# Tuning a nanobody against an F420-dependent enzyme

A tryptophan sits in a loop of our target, a PPOX class probable F420-dependent enzyme from Actinomycetes, offering its broad ring as a resting place for a 126-residue nanobody. All the structures and binding effects described here are computed, not measured.

The target sequence: MLSPDVRALFEGPNYAHVATVGPDGSPHSVPLWVGVEGDRIAFLTGPGSRKARNLARDPRVALSITAHDNPFTMATVRGTVELLDGEAAWEIIDRISRKYTGEPYPRGEERVVFLVEPAHALAVNFG

The starting nanobody: EVQLVESGGGVVQPGGSLRLSCAASGFDLEEYDMHWVRQAPGKGPEWVSSIIGEDGPKLYADSVKGRFTISRDNSKNTLYLQMNSLRPEDTALYYCARTPLGPIRIEEILGRIQYSSQGTLVTVSS

In silico complex, binder last:
């Protein structure tokens, strides 16, 4: 389960950095939009992206997030992903988009959702 | 050294098409939020379109939706703007720009630009 402090960071309009494992074991990390779906963290990506290809091979993921308005408030999460596509994924994608832009996600390109099942989650405030 | 070099401007008749290019060096385009901005003669800068990070959305100003398409070729580290059905009011200096990653507030983009290209003139006239 996500503690309230971790949940608040992922519910806010903060960017998370997602780390995935490449074919040679090397790390890959990119910032992206996130959301919360029940007790899981969601993010969207193109199905051919590097992170999607990495996660198809190795579902382990790590996320770090900092409050956009307070660099001393942060959280980390580690876990594994489940892929979601189709209409259920687009409902999540639109919720995420509205959080960051106020509008639904523009259509025209394929997108999928990864749902992160948290194994470890920690929030820290150094303030 | 961060550089953005644009090309593809010119003179075109109403209803015509142009494709602008913006080649980046010193950073990978997919790791930043990238934008097209235009400035019509005698006017302030106007945000046109954005491509958000690696997989975020492509966003468009209402004035260009359905006519303009932003895209990126990561193997060439090049940003594009395909402009179709051009109108005289699209006449402007067009440039590409990079902002830091963060929440997208369209009204804030112009104030967050870190680097921009010099610009290429697009003139739409009969």
């Amino acid at each position: 389960m996500l503690s309230p402090d971790v949940r608040a960071l992922f519910e806010g309009p903060n960017y998370a950095h997602v780390a995935t494992v490449g074919p040679d074991g090397s790390p890959h990390s990119v910032p992206l939009w996130v959301g919360v779906e029940g007790d899981r963290i969601a993010f969207l990506t193109g199905p051919g992206s590097r992170k999607a290809r990495n996660l198809a091979r190795d579902p382990r993921v790590a996320l770090s997030i900092t409050a956009h308005d307070n660099p001393f408030t942060m959280a980390t999460v580690r876990g594994t992903v489940e892929l979601l596509d189709g209409e259920a994924a687009w409902e999540i994608i639109d919720r995420i988009s509205r959080k960051y832009t106020g509008e639904p996600y523009p259509r025209g390109e394929e997108r999928v959702v990864f749902l992160v099942e948290p194994a470890h989650a920690l929030a820290v405030n150094f303030g | 050294e961060v550089q953005l070099v644009e090309s593809g401007g010119g003179v075109v008749q109403p209803g015509g098409s142009l494709r602008l290019s913006c080649a980046a060096s010193g950073f990978d385009l997919e790791e930043y939020d990238m934008h097209w901005v235009r400035q019509a003669p005698g006017k302030g800068p106007e945000w046109v379109s954005s491509i958000i990070g690696e997989d975020g959305p492509k966003l468009y100003a209402d004035s260009v939706k359905g006519r303009f398409t932003i895209s990126r070729d990561n193997s060439k580290n090049t940003l594009y703007l395909q402009m179709n059905s051009l109108r005289p009011e699209d006449t402007a200096l067009y440039y590409c720009a990079r902002t830091p990653l963060g929440p997208i507030r369209i009204e804030e983009i112009l104030g967050r630009i870190q680097y921009s290209s010099q610009g290429t003139l697009v003139t739409v006239s009969s």

That tryptophan is the target's Trp33, and the binder's Ile52 and Pro57 both lean against it. Around them, the binder's Glu54 and Asp55 form salt bridges with target Lys51, while Lys58 pairs with target Glu109. This stretch spans the nanobody's second binding loop, CDR2. From the third loop, CDR3, Leu101 and Pro103 add nonpolar contacts.

Each step mutates the binder and is compared with the working design, the best variant so far. Numbering is sequential along each chain and follows no antibody scheme.

## Step 1: Pro57 to Phe and Lys58 to Phe

Our model suggests that changing Pro57 to Phe and Lys58 to Phe hinders recognition of the target. The proline nestles among target Trp33, Tyr105 and Pro106, and the lysine complements target Glu109. The variant has no reliable placement. Added bulk, lost charge or both could be responsible, and neither mutation is kept.

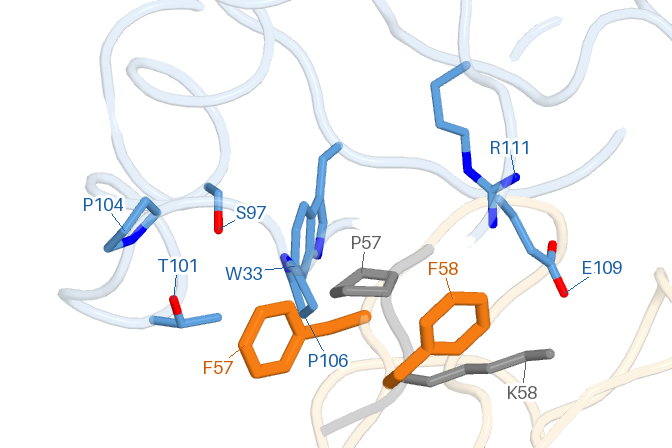
Pro57 to Phe and Lys58 to Phe, with old side chains in gray, new ones in orange and target residues, including Trp33, Pro106 and Glu109, in blue. These views use one predicted model apiece and draw its polar contacts as dashes; the description keeps to bonds found in a majority of the models.

## Step 2: Arg105 to Gln

Introducing Arg105 to Gln is expected to lower binding. This CDR3 arginine only grazes target Pro13, yet with glutamine the binder's position becomes uncertain. So faint a contact does not explain the loss. Arginine stays.

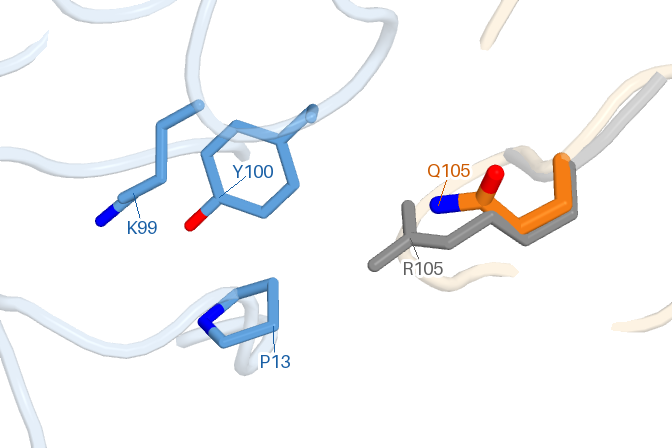
Arg105 to Gln, overlaid on the earlier pose near target Pro13, Lys99 and Tyr100.

## Step 3: Pro103 to Met

The Pro103 to Met variant's predicted grip is looser than before. Proline fits against target Pro13 and His68, whereas methionine yields no trustworthy pose. A long, flexible side chain may be a poor substitute for a compact ring that also restrains the backbone, so proline remains.

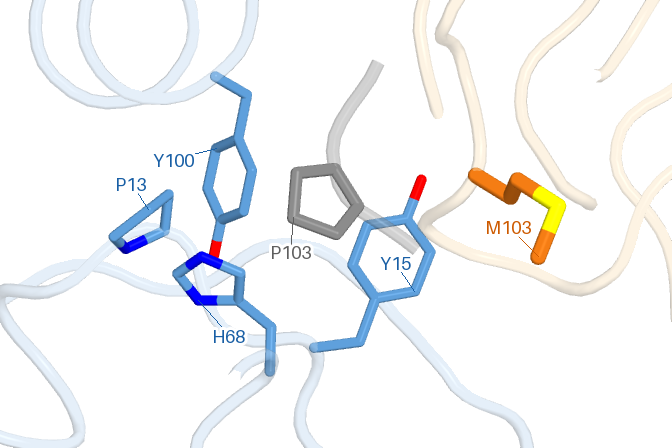
Pro103 to Met, overlaid on the earlier pose beside target Pro13, Tyr15, His68 and Tyr100.

## Step 4: Ile106 to Arg

With Ile106 to Arg applied, modelled binding is greatly enhanced. Isoleucine has no lasting contact with the target, but arginine reaches from CDR3 to form a salt bridge with target Glu103. Its length and positive charge probably account for the gain. Elsewhere, binder Glu31 now meets target Pro31. Arg106 joins the working design.

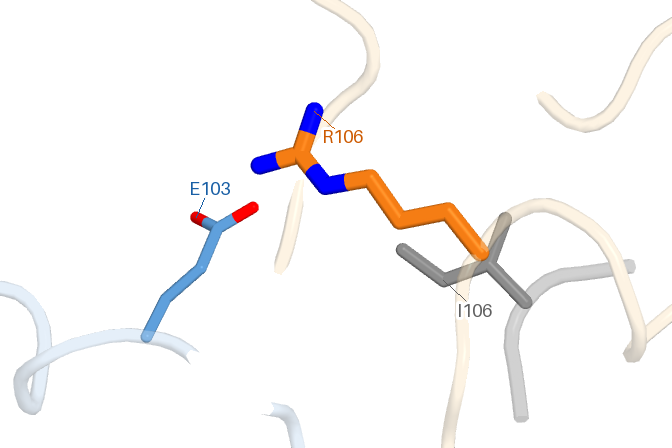
Ile106 to Arg, with target Glu103.

## Step 5: Glu30 to Asp

The computed outcome of Glu30 to Asp is a large loss of engagement. This glutamate, in the first binding loop (CDR1), has no persistent target partner, and aspartate is just one carbon shorter. Even so, the variant cannot be placed with confidence. The contacts offer no explanation, and Glu30 stays.

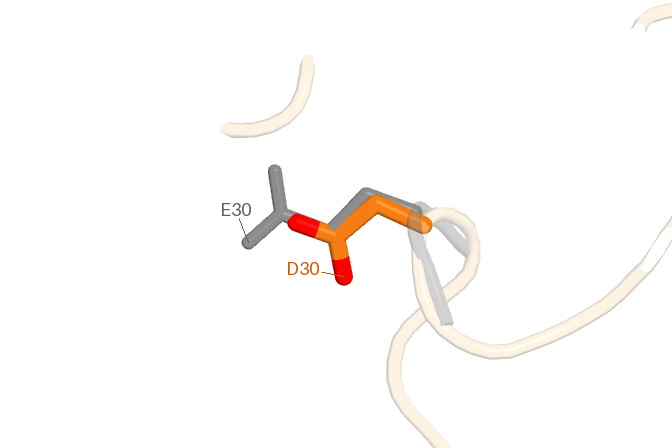
Glu30 to Asp, overlaid on the earlier pose, with no target residue close enough to draw.

## Step 6: Ile104 to Thr

Our calculations indicate that Ile104 to Thr strongly disfavors complex formation. The isoleucine's backbone hydrogen-bonds to the backbone of target Tyr100. Threonine could make the same bond in principle, but no dependable pose emerges. Perhaps the larger, nonpolar side chain helps hold the loop in position. Isoleucine is retained.

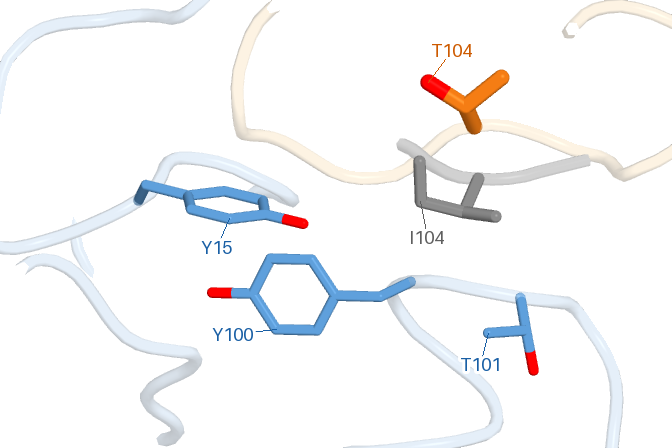
Ile104 to Thr, overlaid on the earlier pose near target Tyr15, Tyr100 and Thr101.

## Step 7: Glu31 to Met

Our model suggests that Glu31 to Met enhances recognition. Glutamate at this CDR1 position rests on target Pro31, and methionine keeps that contact while adding target Val30. Both partners are nonpolar, so an oily side chain plausibly suits them better than a charged one. Met31 is carried forward.

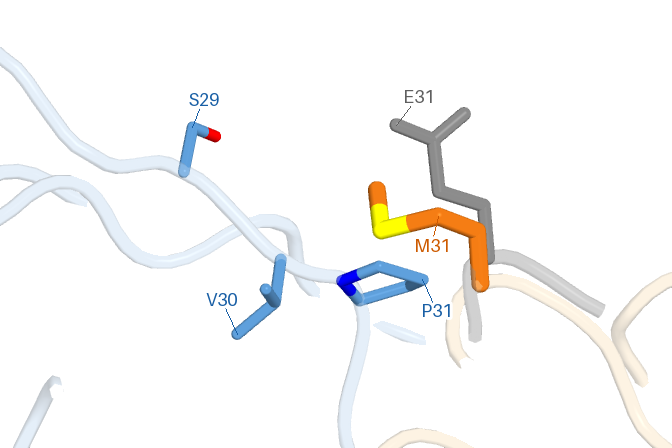
Glu31 to Met, beside target Ser29, Val30 and Pro31.

## Step 8: Gly102 to Val

Introducing Gly102 to Val is predicted to lower binding sharply. Glycine skims target Pro13 and Tyr15, and valine is similarly light on Tyr15 and His68. The damage shows further along CDR3: Ile104 loses its backbone bond to target Tyr100, Arg105 leaves target Thr101, and Arg106 parts from target Glu103. A branched residue may force the loop into another shape. Glycine stays.

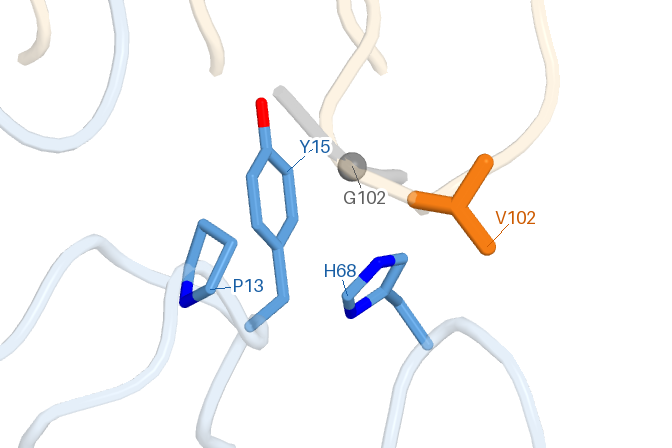
Gly102 to Val, with target Pro13, Tyr15 and His68.

## Step 9: Asp33 to Ser and Glu54 to His

The variant combining Asp33 to Ser and Glu54 to His has a tighter predicted grip. Aspartate lies against target Tyr15 and hydrogen-bonds to it, while serine hardly reaches it. Histidine keeps glutamate's contact with target Val30 and replaces the salt bridge to target Lys51 with a hydrogen bond.

Elsewhere, binder Gly56 gains a backbone hydrogen bond to target Tyr105, Lys58 settles against target Glu109 and Pro103 against target Tyr100, though Arg105 leaves target Thr101. The benefit may come from this wider adjustment, and neither mutation can be credited alone. Both enter the working design.

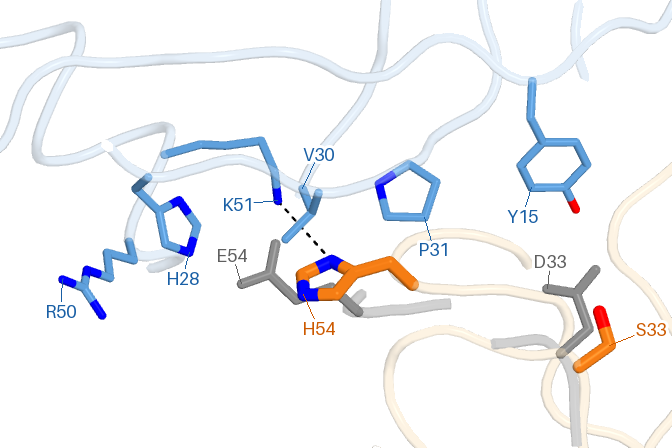
Asp33 to Ser and Glu54 to His, with target residues including Tyr15, Val30 and Lys51.

## Step 10: Arg106 to Pro

With Arg106 to Pro applied, computed binding is much reduced. The salt bridge to target Glu103 disappears, and proline finds no stable partner. Binder Pro103 also comes away from target Tyr100, although Arg105 regains target Thr101. The missing charge pair is the likeliest cause, and Arg106 is kept.

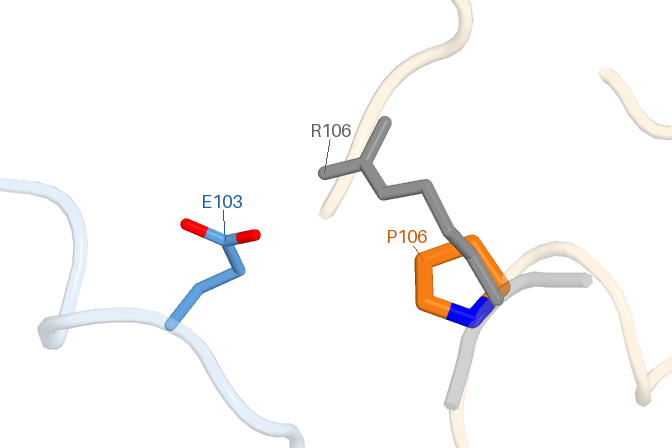
Arg106 to Pro, with target Glu103.

## Step 11: Gly102 to Arg

The predicted outcome of Gly102 to Arg is a loss of engagement. Old and new residues alike merely brush target Tyr15, so the contacts do not explain it. Since valine also does poorly here, the loop may need glycine's backbone freedom. The working design is unchanged.

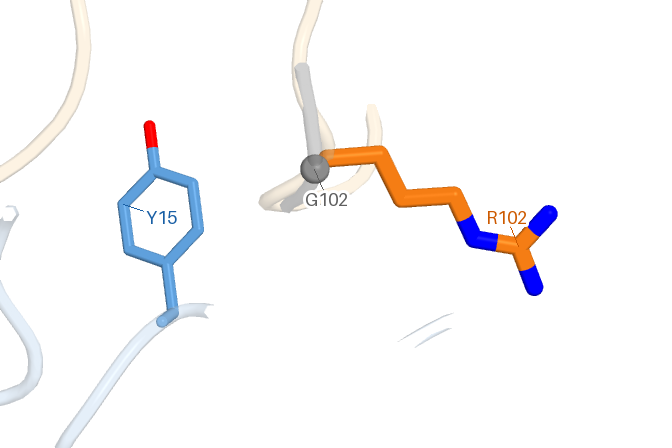
Gly102 to Arg, beside target Tyr15.

## Step 12: Pro103 to Gly

Our calculations indicate that Pro103 to Gly heavily disfavors the complex. Proline now sits against target Pro13, His68 and Tyr100, while glycine makes only glancing contact with Pro13, Tyr15 and Tyr100. Removing the ring probably costs both packing surface and loop stiffness, so proline stays.

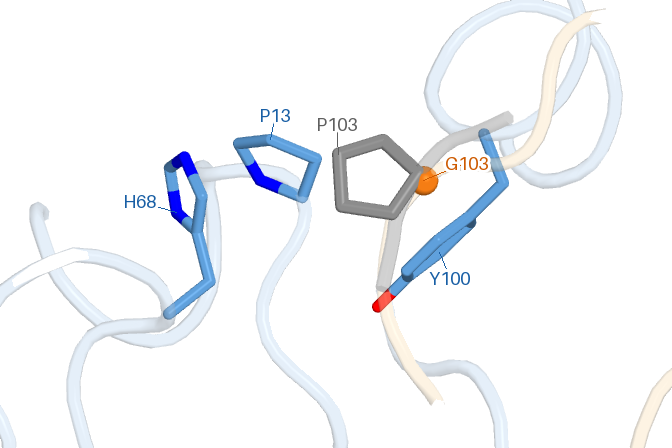
Pro103 to Gly, among target Pro13, His68 and Tyr100.

## Step 13: Gly53 to Trp and Arg106 to Tyr

Our model suggests that Gly53 to Trp together with Arg106 to Tyr severely hinders recognition. Beforehand, glycine just grazes target Tyr15 and arginine pairs with target Glu103. Afterward, there is no convincing pose. Tryptophan may crowd CDR2, and tyrosine cannot form a salt bridge, but their effects cannot be separated. Both are dropped.

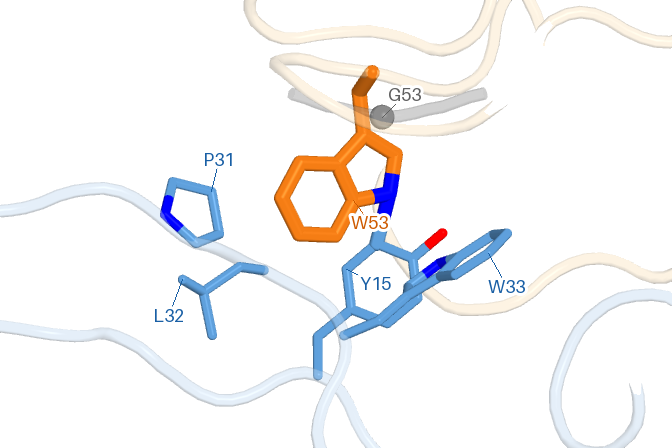
Gly53 to Trp, with target Tyr15, Pro31, Leu32 and Trp33.

## Step 14: Pro103 to Phe

Introducing Pro103 to Phe is expected to lower binding substantially. Phenylalanine retains proline's contact with target Tyr100 but gives up target Pro13 and His68, and neighboring Ile104 loses its backbone bond to Tyr100. Taken with methionine and glycine, this suggests that proline's particular shape matters. It remains in place.

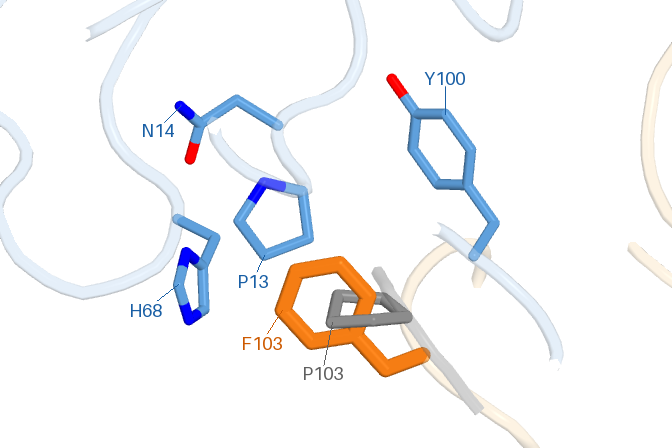
Pro103 to Phe, with target Pro13, Asn14, His68 and Tyr100.

## Step 15: Leu101 to Arg

The Leu101 to Arg variant's modelled grip is looser. Leucine presses against target Tyr15 and Pro31, whereas arginine only skims those residues and target His17. Binder Lys58 also loses its packing against target Glu109. The tyrosine and proline rings seem to prefer a nonpolar partner, and leucine is kept.

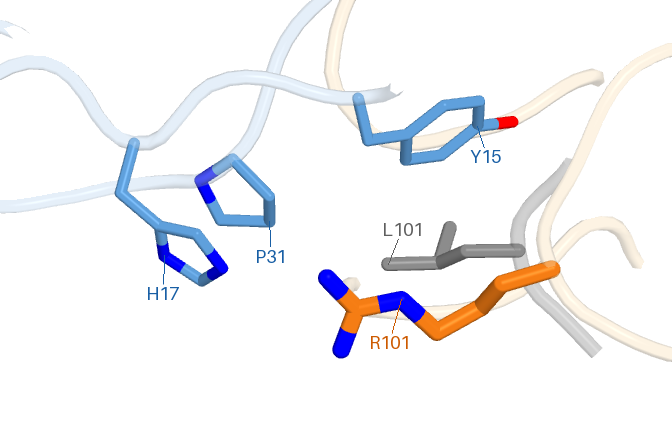
Leu101 to Arg, near target Tyr15, His17 and Pro31.

## Step 16: Arg106 to Ala

With Arg106 to Ala applied, predicted binding falls steeply. Alanine offers no lasting contact in place of the salt bridge to target Glu103, and binder Pro103 again slips off target Tyr100. Alanine lacks proline's backbone restrictions, which strengthens the case that the arginine side chain itself is what counts. Arg106 stays.

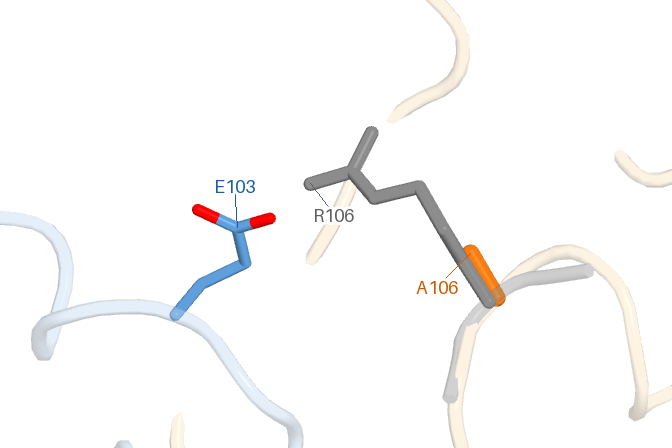
Arg106 to Ala, with target Glu103.

## Step 17: Ile52 to Leu and Arg106 to Pro

The computed outcome of Ile52 to Leu with Arg106 to Pro is a loss of engagement. Leucine rests on target Trp33 as isoleucine does, while proline again forfeits the bridge to target Glu103. The drop is milder than with proline alone, so leucine may compensate somewhat, though the contacts do not show how. Neither mutation is adopted.

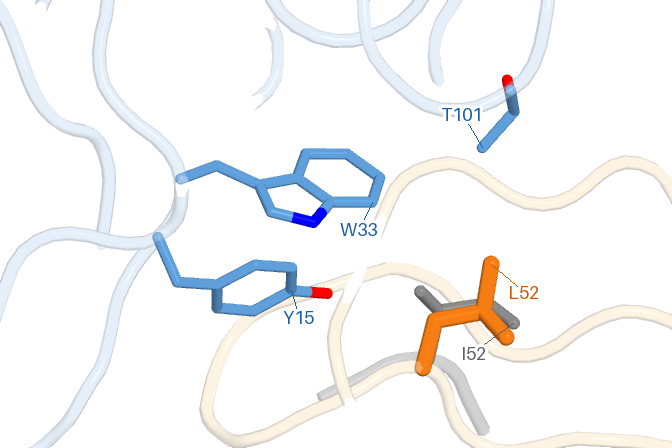
Ile52 to Leu, with target Tyr15, Trp33 and Thr101.

## Step 18: His54 to Asp

Our calculations indicate that His54 to Asp strongly disfavors complex formation. Aspartate still touches target Val30 and turns the hydrogen bond with target Lys51 into a salt bridge. However, binder Asp55 loses its own bridge to Lys51, and both Asp55 and Gly56 lose backbone bonds to target Tyr105. They gain links to target Arg111, and Asp55 also bonds to the backbone of target Gly46.

The short acid may draw Lys51 away from its neighbor, whereas the longer glutamate of the starting design can share it. His54 is retained.

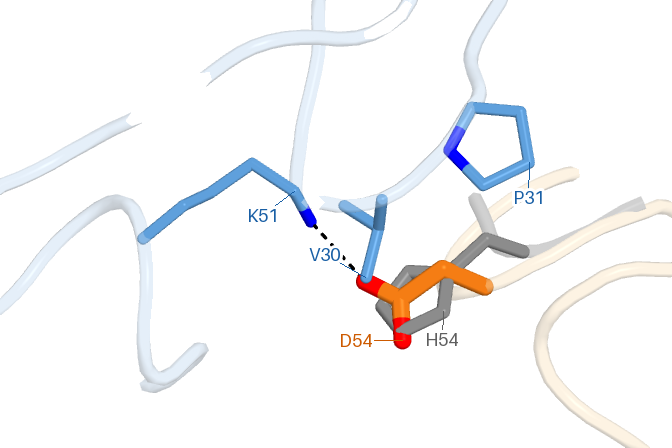
His54 to Asp, beside target Val30, Pro31 and Lys51.

## The final design

The best design in the series is the one from step 9, carrying Glu31 to Met, Asp33 to Ser, Glu54 to His and Ile106 to Arg. It is predicted to bind far better than the start, and its interface is modelled with confidence.

Its sequence: EVQLVESGGGVVQPGGSLRLSCAASGFDLEMYSMHWVRQAPGKGPEWVSSIIGHDGPKLYADSVKGRFTISRDNSKNTLYLQMNSLRPEDTALYYCARTPLGPIRREEILGRIQYSSQGTLVTVSS

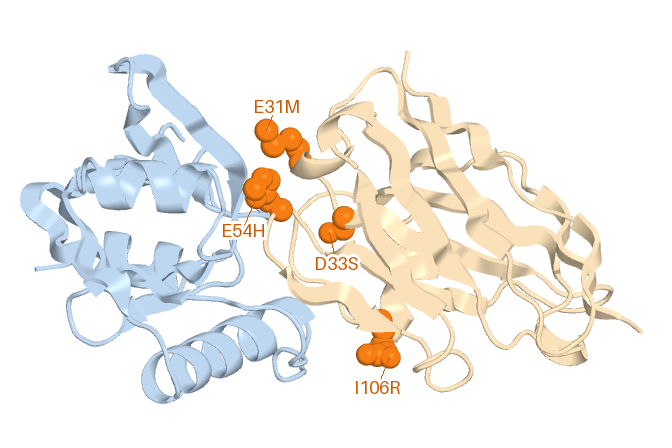
The whole final complex, with the target in pale blue, the binder in pale orange and side chains that differ from the start as orange spheres.

## What this target wants

In the binder's CDR3, the predictions favor arginine at 106 to reach target Glu103, and a nonpolar leucine at 101 against target Tyr15 and Pro31. Between them, they favor glycine at 102, proline at 103 and isoleucine at 104, which appear to shape the loop for its backbone bond to target Tyr100.

In CDR1, methionine is preferred over glutamate at 31, facing target Pro31. Ser33 and His54 are favored as a pair. Around CDR2, the modelled interface rests on Ile52 and Pro57 against target Trp33, Asp55 with target Thr45 and Lys51, and Lys58 with target Glu109, although none of these four is tested alone.

The predictions argue against aspartate at binder position 54, paired phenylalanines at 57 and 58, and every replacement tried from 101 to 105. They also favor keeping binder Glu30, a reminder that a residue with no steady grip on the target is not necessarily free to change.